The target is the HTH-type transcriptional activator AllS from Enterobacteriaceae: MHKTTLEQWSLLEKVVEAGSFAKAAELTNRSQSSVSYNLSLLQERIGVALLVAEGRRAVLTPAGGAAAEPR

The starting antibody Fv, numbered sequentially along its heavy (H:) and light (L:) chains, is: VH: EVQLLESGGGLVQPGGSLRLSCAASGFTFSSYSMSWVRQAPGKGLEWVSSIDSDGSSTYYADSVKGRFTISRDNSKNTLYLQMNSLRAEDTAVYYCARVEDSYGLLELFIDVWGQGTTVTVSS VL: QAVLTQPASLSASPGASASLTCTLRSGFDVGEKPIYWYQQKPGSPPQYLLRYGSDEIKQQGSGVPSRFSGSKDASANAGILLISGLQSEDEADYYCMIYDDDRFVFGGGTKLTVL

Predicted complex (target, then binder):
Amino acid sequence: MHKTTLEQWSLLEKVVEAGSFAKAAELTNRSQSSVSYNLSLLQERIGVALLVAEGRRAVLTPAGGAAAEPR
Amino acid sequence: EVQLLESGGGLVQPGGSLRLSCAASGFTFSSYSMSWVRQAPGKGLEWVSSIDSDGSSTYYADSVKGRFTISRDNSKNTLYLQMNSLRAEDTAVYYCARVEDSYGLLELFIDVWGQGTTVTVSS
Amino acid sequence: QAVLTQPASLSASPGASASLTCTLRSGFDVGEKPIYWYQQKPGSPPQYLLRYGSDEIKQQGSGVPSRFSGSKDASANAGILLISGLQSEDEADYYCMIYDDDRFVFGGGTKLTVL
């Protein structure tokens, strides 16, 4: 019963836009580990994976695609 | 069963070179990043180098940059460490290590260690 | 200044509990990183014990007894390995580790003696 934060959702958006965890970390002035950890918390709290790493690339899951689209 | 077996250690003079090998079995080697971690006699663990699963990116501790080269041959399931310009402070047990992703989001850690191979740099 | 600081040694009695601390240097935030723990017995390689990010994000290593657990003390900027019900085989060196910018960073290790 834990809430997600606007910062965590903003991090998701940055990773999607950049296509990479490292680039998103650079753009948000965070370590990559902090980005990855905060996204893992987001995914745990909503109960579904939104992203997966493929090599150095960040790739949306189907659930991540739905969550990232505007309504 | 996952196994990592290091070889190539030995006694070498300062300024010399050695090449360490790590034979991997029991898993799909080409799917994992790999690392070398060393431990000087009576001392703690020190990360040395890492390499991505396809060999495209390599990383080094500042203490070994320019002297050590990590590489891998995925067709032979083998990790390598070429050590040049060896110094007394490089004396250690060198562990081959398998790197795993904690969450699938590039939060990495070491989940499997080899038995180690001993490198002694002495005049 | 070391990134991770661990006390060099700690002693505790069989059946008691031991708390092993791993303090992050100023500039790092324990709330922003999982802490990984490794055990090393004399003459053997290290073995992965567990990781602790939070009660929501943690993982016990395969075959690691439940008497080993992780926590954090945010006010001290520290990760903690708790070993309850100490047994003689728990006598070992314990290392904490973080993953930071493509590097693995280890603490100096704590030698736990069970008397």

Every structure and effect on binding here is a computed estimate, presumably reasonable but never measured.

## Round 1

H:Leu106 rests against the target's Phe21, Gln32, Ala53 and Arg56 (target residues carry no prefix). H:Glu107 hydrogen-bonds to Ser33, and L:Glu56 touches His2 and forms a salt bridge with Arg45. What does H:L106Y/H:E107H/L:E56Q do?

Result: Predicted binding is far weaker, and the starting design remains the parent sequence. No reliable complex emerges. Tyrosine may crowd the leucine's site, and glutamine cannot keep the salt bridge, but the three effects cannot be separated.

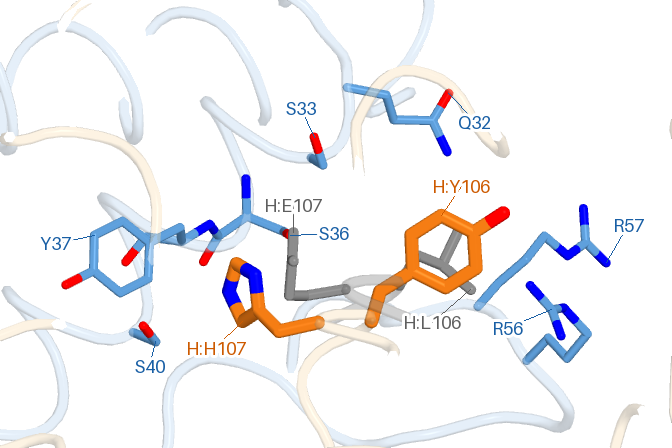
H:L106Y/H:E107H near Gln32, Ser33 and Arg56, with old side chains gray, new ones orange and target residues blue. Only one of the repeated predictions is pictured each time, with dashes for its possible hydrogen bonds; the text follows the consensus of the predictions, so the two can differ.

## Round 2

L:Lys33, in CDR-L1, hydrogen-bonds to Ser31. How does a shorter, neutral side chain fare in L:K33N?

Result: The modelled interface improves, and the change enters the parent sequence. L:Asn33 bonds to Ser33, while H:Glu107 moves its hydrogen bond from Ser33 to Ser40 and the backbone of L:Tyr99 lets go of Ser33. A compact amide, able to donate and accept hydrogen bonds, may suit this serine-rich patch.

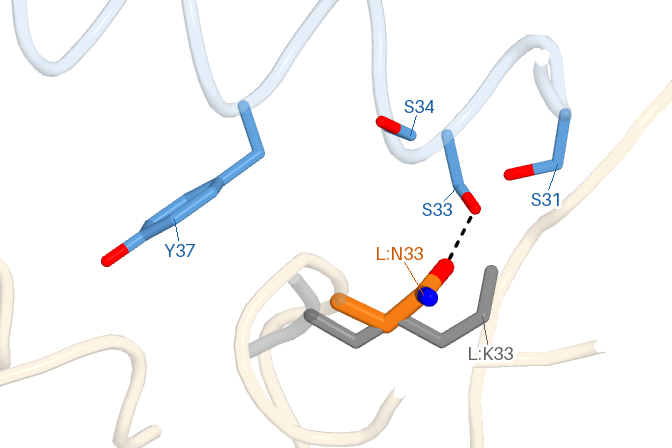
L:K33N beside Ser31, Ser33 and Ser34.

## Round 3

H:Asp101 in CDR-H3 only grazes Ala53, and L:Tyr99 in CDR-L3 now hydrogen-bonds to Arg56. What follows when H:D101K/L:Y99F reverses a charge and removes a hydroxyl?

Result: The variant is much less likely to bind, by the model, and is dropped. Its placement on the target is uncertain. Phenylalanine has no side-chain group for a conventional hydrogen bond, and added positive charge may be unwelcome near Arg56, so either change could be responsible.

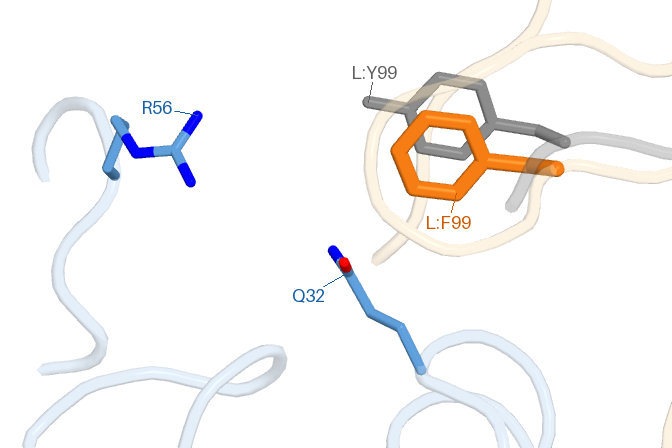
L:Y99F with Gln32 and Arg56.

## Round 4

H:Leu105, in CDR-H3, nestles among Phe21, Leu39, Ser40, Gln43 and Leu51, its backbone bonded to Ser36. How does this largely hydrophobic pocket respond to H:L105Y?

Result: The change is expected to reduce affinity sharply and is not kept. The model finds no convincing way to dock the variant. The loss belongs to this one substitution, and the likely reason is that a long, rigid ring with a polar tip fits the pocket less well than leucine.

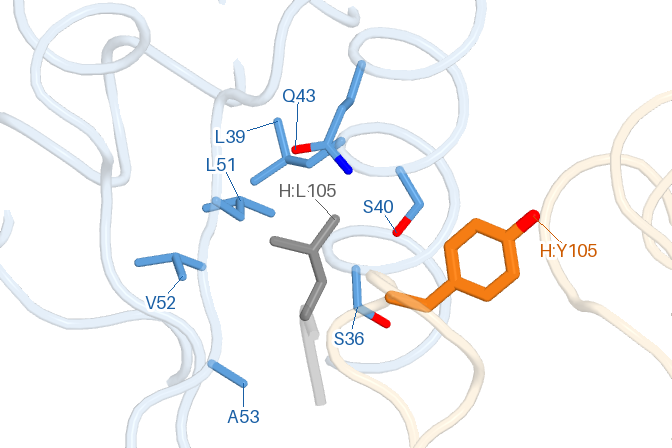
H:L105Y among Leu39, Ser40, Gln43 and Leu51.

## Round 5

L:Gly53, in CDR-L2, hydrogen-bonds to Tyr37 through its backbone. What happens when L:G53E gives it a side chain?

Result: Predicted binding is much weaker, so glycine stays. There is no trustworthy bound structure to inspect. Glycine probably allows a close approach to Tyr37, or a loop shape, that glutamate cannot match.

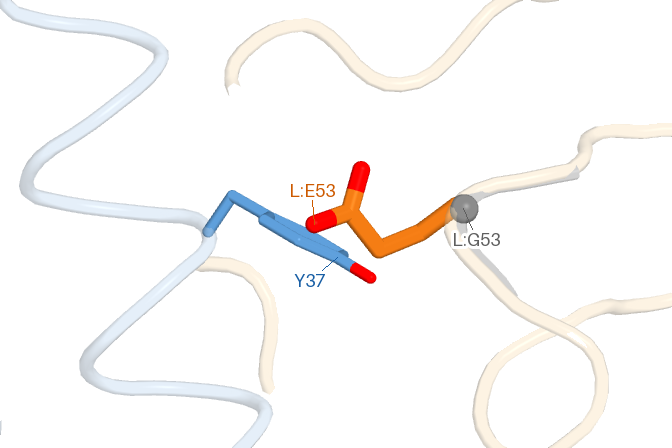
L:G53E near Tyr37, with the variant laid onto the pose of the parent sequence.

## Round 6

L:Ile57 lies along a target helix, against Tyr37, Ser40, Leu41 and Glu44, and L:Tyr99 bonds to Arg56. Where does L:I57P/L:Y99T lead?

Result: The modelled interface deteriorates, and the parent sequence stands. L:Pro57 merely brushes Glu44, and L:Thr99 makes a backbone bond to Ser33 but none to Arg56. H:Tyr103 gains a bond to Glu44, while L:Asn33 loses its own to Ser33. Reduced packing along the helix is a plausible cause, though the threonine may contribute.

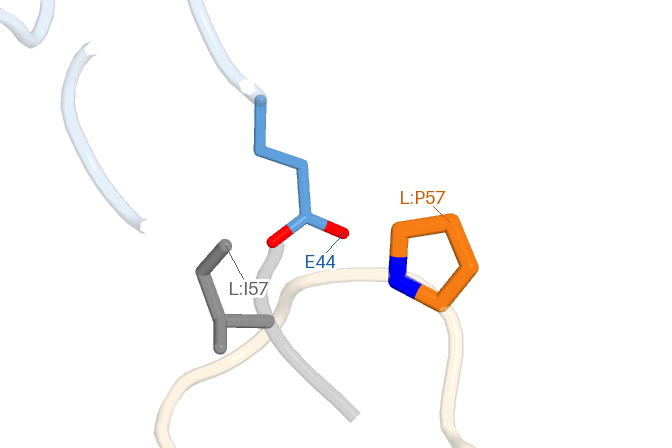
L:I57P near Glu44, with the earlier binder laid onto the new pose.

## Round 7

H:Leu106 contacts Phe21, Ala53 and Arg56, and its backbone bonds to Gln32. L:Glu32 pairs with the charge of Arg30 and hydrogen-bonds to Ser34 and Asn38. What should we expect of H:L106T/L:E32W?

Result: By the model, this variant is far less likely to bind, and it is set aside without a dependable pose. Threonine presumably covers less nonpolar surface, and tryptophan is unlikely to satisfy three polar partners. Either could account for the loss.

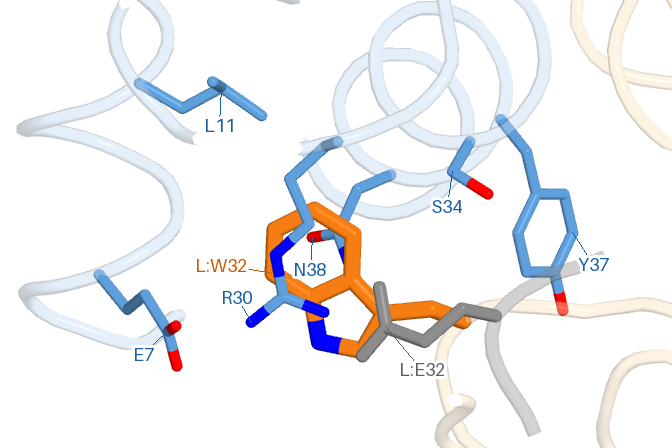
L:E32W with Arg30, Ser34, Tyr37 and Asn38.

## Round 8

H:Glu107 touches Ser36 and bonds to Ser40, while L:Ile57 covers Tyr37, Ser40, Leu41 and Glu44 on the same helix. What comes of H:E107L/L:I57W?

Result: Predicted binding is stronger, and both changes join the parent sequence. H:Leu107 lies against Ser33, Ser36 and Tyr37. L:Trp57 covers Tyr37, Ser40 and Leu41 and supplies a hydrogen bond to Ser40. Nearby, H:Tyr103 gains contact with Gln43 and bonds to Glu44. More nonpolar surface around Tyr37 may explain the gain, but neither change can be credited alone.

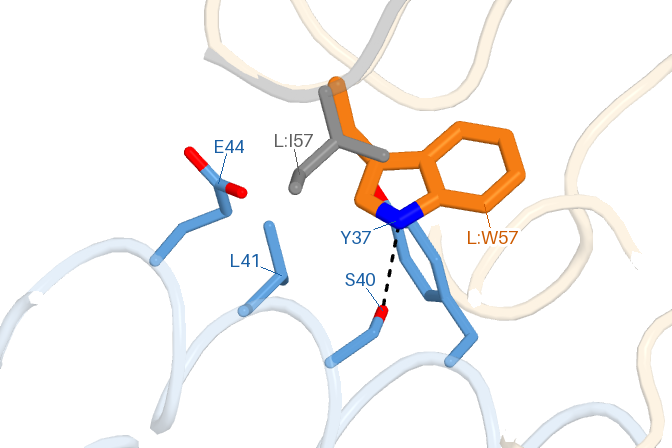
L:I57W beside Tyr37, Ser40, Leu41 and Glu44.

## Round 9

H:Tyr103 now lies against Ser40, Gln43 and Glu44, bonding to the first and last. L:Gly31 scarcely reaches Tyr37, and L:Trp57 spans Tyr37, Ser40 and Leu41. How does H:Y103L/L:G31Y/L:W57I compare?

Result: The combination is expected to reduce affinity and is discarded. H:Leu103 touches only Ser40, and L:Tyr31 gains no real hold on Tyr37. L:Ile57 still meets the helix but lacks the bond to Ser40. The missing hydrogen bonds and the smaller footprint of H:Leu103 may both matter.

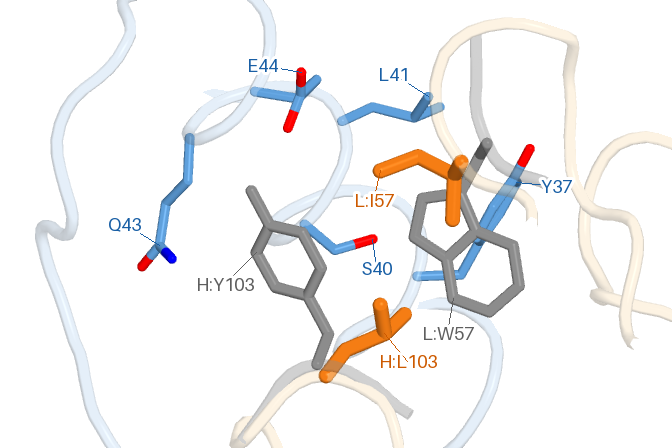
L:W57I/H:Y103L along Tyr37, Ser40, Gln43 and Glu44.

## Round 10

H:Tyr103 has the same partners, including the acidic Glu44, and L:Asp101 hardly meets Gln32. What if H:Y103R/L:D101I puts a positive charge at the first site and a nonpolar group at the second?

Result: Predicted binding is weaker, and neither change is kept. H:Arg103 does form a salt bridge with Glu44, and L:Ile101 settles against Gln32. Perhaps an ion pair, which must compete with water, is worth less than the tyrosine's broad contact, although the isoleucine could also carry a cost.

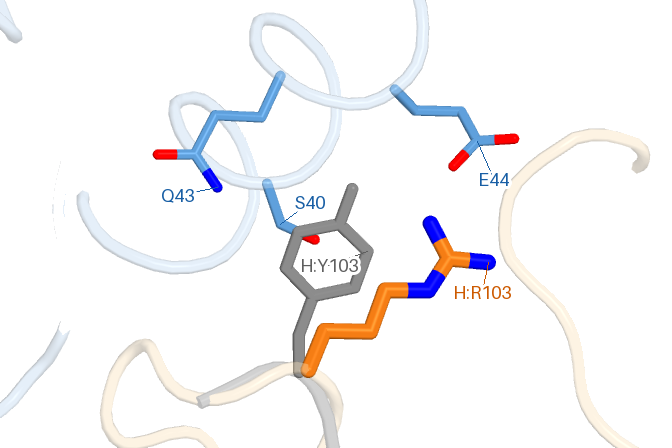
H:Y103R with Ser40, Gln43 and Glu44.

## Round 11

In the current parent sequence, H:Leu105 sits among Phe21, Leu39, Ser40, Leu51 and Val52. What does H:L105Y do in this setting?

Result: The variant is again far less likely to bind, by the model, so leucine remains. This time a pose is available. H:Tyr105 keeps most of the pocket contacts and adds hydrogen bonds to Gln43 and the backbone of Leu50 and Leu51, while H:Tyr103 loses Gln43 and its bond to the Glu44 backbone. These contacts do not explain so large a drop, though strain from fitting the ring might.

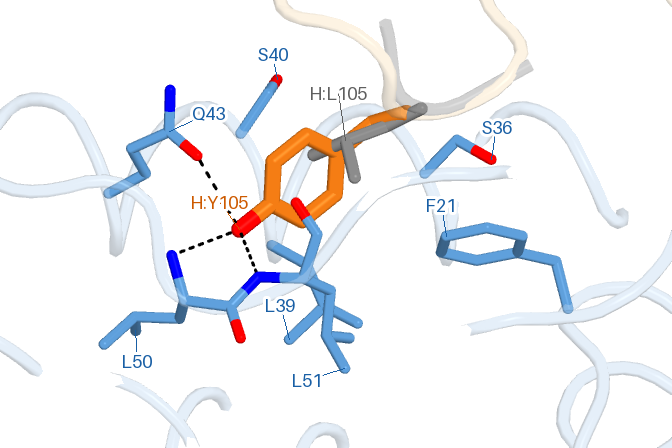
H:L105Y among Phe21, Leu39, Gln43, Leu50 and Leu51.

## Round 12

L:Glu32 engages Arg30, Ser34 and Asn38, while L:Asn33 and the backbone of L:Tyr99 both bond to Ser33. What is the effect of L:E32V/L:N33V/L:Y99H?

Result: The modelled interface deteriorates severely, and the parent sequence is unchanged. The binder can no longer be placed reliably. Valine side chains cannot hydrogen-bond, so CDR-L1 probably loses its polar network; the histidine's share is unknown.

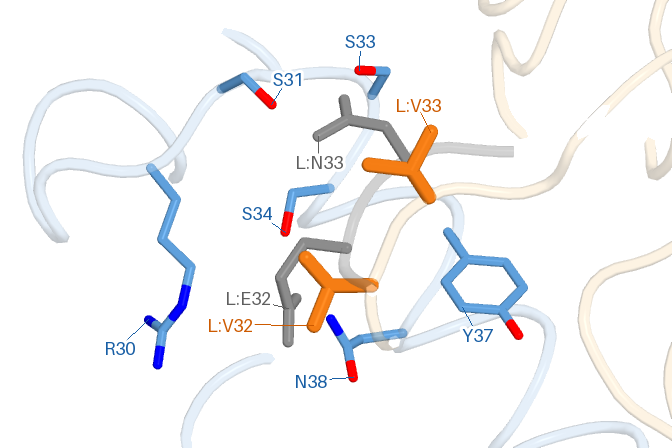
L:E32V/L:N33V facing Arg30, Ser33, Ser34 and Asn38.

## Round 13

L:Asn33 bonds to Ser33, and L:Glu56 in CDR-L2 forms a salt bridge with Arg45. What happens with L:N33K/L:E56V?

Result: Predicted binding is about the same, and the parent sequence is retained. L:Lys33 bonds to both Ser31 and Ser33, while L:Val56 gives up the salt bridge and only skims Glu44. That bridge therefore seems dispensable. Asparagine's earlier advantage may depend on its surroundings, or the two changes may offset each other.

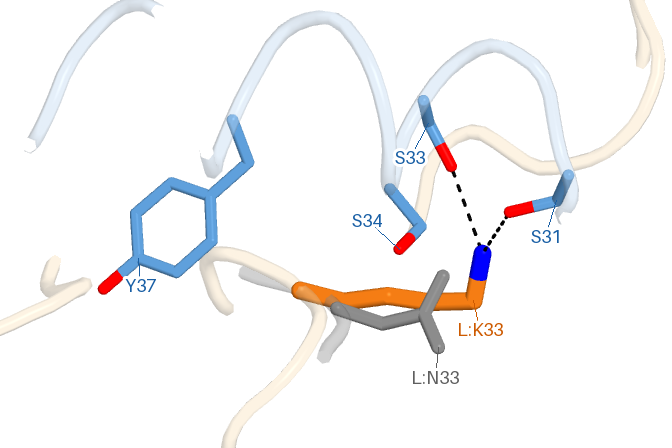
L:N33K beside Ser31, Ser33 and Ser34.

## Round 14

H:Tyr59, in CDR-H2, leans on Arg56 and bonds to it. L:Glu32 holds Arg30, Ser34 and Asn38, and L:Trp57 covers Tyr37, Ser40 and Leu41. How does H:Y59Q/L:E32Q/L:W57L fare?

Result: Together the changes are expected to enhance affinity, and this becomes the parent sequence. L:Gln32 keeps all three partners through hydrogen bonds, and L:Leu57 spans the helix from Tyr37 to Glu44. However, H:Gln59 makes little contact with Arg56, and H:Tyr103 loses Gln43 and its bonds to Glu44, so the contacts do not readily explain the gain. A neutral amide may be cheaper to bury than glutamate, but no change is tested alone.

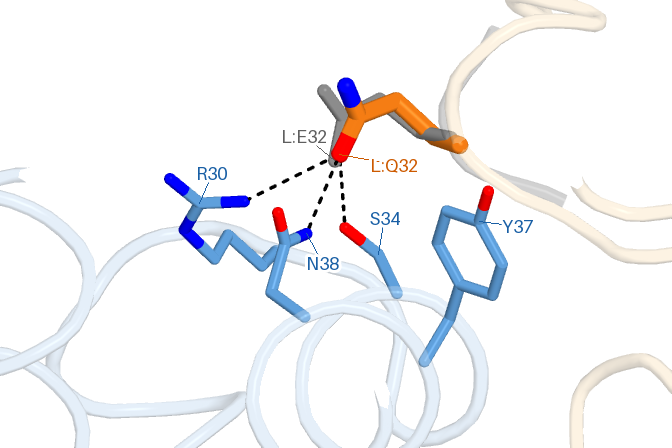
L:E32Q with Arg30, Ser34 and Asn38.

## Round 15

H:Gly104 pairs backbone to backbone with Ala53 on a target strand, L:Gly53 bonds to Tyr37, and L:Asp102 forms a salt bridge with Arg56. What does H:G104F/L:G53K/L:D102G bring?

Result: Predicted binding is far weaker, and none of the changes is carried forward. No credible complex is found. Large side chains at the two glycines may obstruct close backbone contacts, and the salt bridge is no longer possible, but their separate costs are unknown.

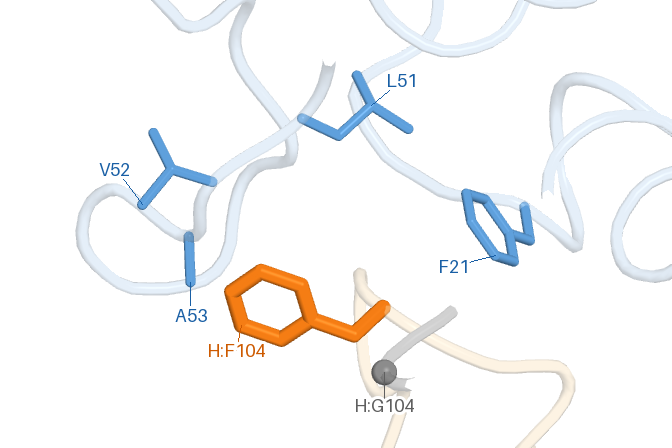
H:G104F near Phe21, Leu51, Val52 and Ala53.

## What does this target want?

The best design of the series comes from round 14: VH: EVQLLESGGGLVQPGGSLRLSCAASGFTFSSYSMSWVRQAPGKGLEWVSSIDSDGSSTQYADSVKGRFTISRDNSKNTLYLQMNSLRAEDTAVYYCARVEDSYGLLLLFIDVWGQGTTVTVSS VL: QAVLTQPASLSASPGASASLTCTLRSGFDVGQNPIYWYQQKPGSPPQYLLRYGSDELKQQGSGVPSRFSGSKDASANAGILLISGLQSEDEADYYCMIYDDDRFVFGGGTKLTVL

It differs from the start by H:Y59Q/H:E107L/L:E32Q/L:K33N/L:I57L, and its predicted binding is far stronger, with a confidently modelled interface.

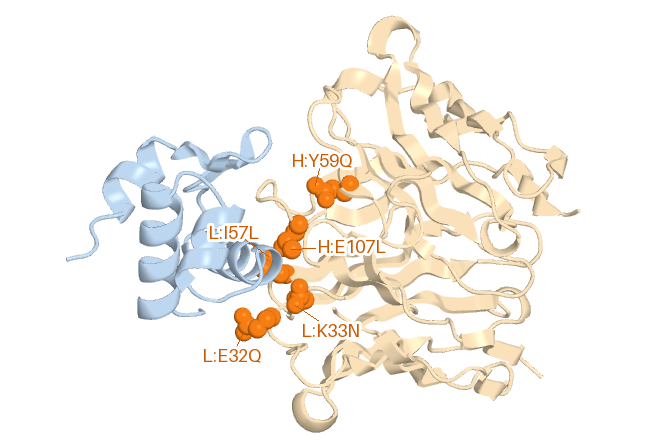
The final complex, with the target pale blue, the binder pale orange and side chains that differ from the start as orange spheres.

The predictions favor a run of leucines in CDR-H3: H:Leu105 among Phe21, Leu39 and Leu51, H:Leu106 against Phe21 and Ala53, and H:Leu107 against Tyr37. Along the Tyr37 helix, which L:Pro34 also touches, they favor H:Tyr103 and a sizeable hydrophobic residue such as L:Leu57.

Around this core they favor polar partners: L:Gln32 for Arg30, Ser34 and Asn38, and L:Asn33 for Ser33. The best design also meets Arg56 with H:Ser57 and L:Asp102, and keeps H:Gly104 and L:Gly53 where the backbone makes the bond.

The clearest changes to avoid, each tested alone, are H:L105Y and L:G53E. Combined changes also argue, less directly, against L:I57P, against replacing H:Gly104 or H:Leu106, and against hydrophobic residues in place of L:Gln32. In these models, a side chain's fit to its site seems to matter more than an extra hydrogen bond or salt bridge.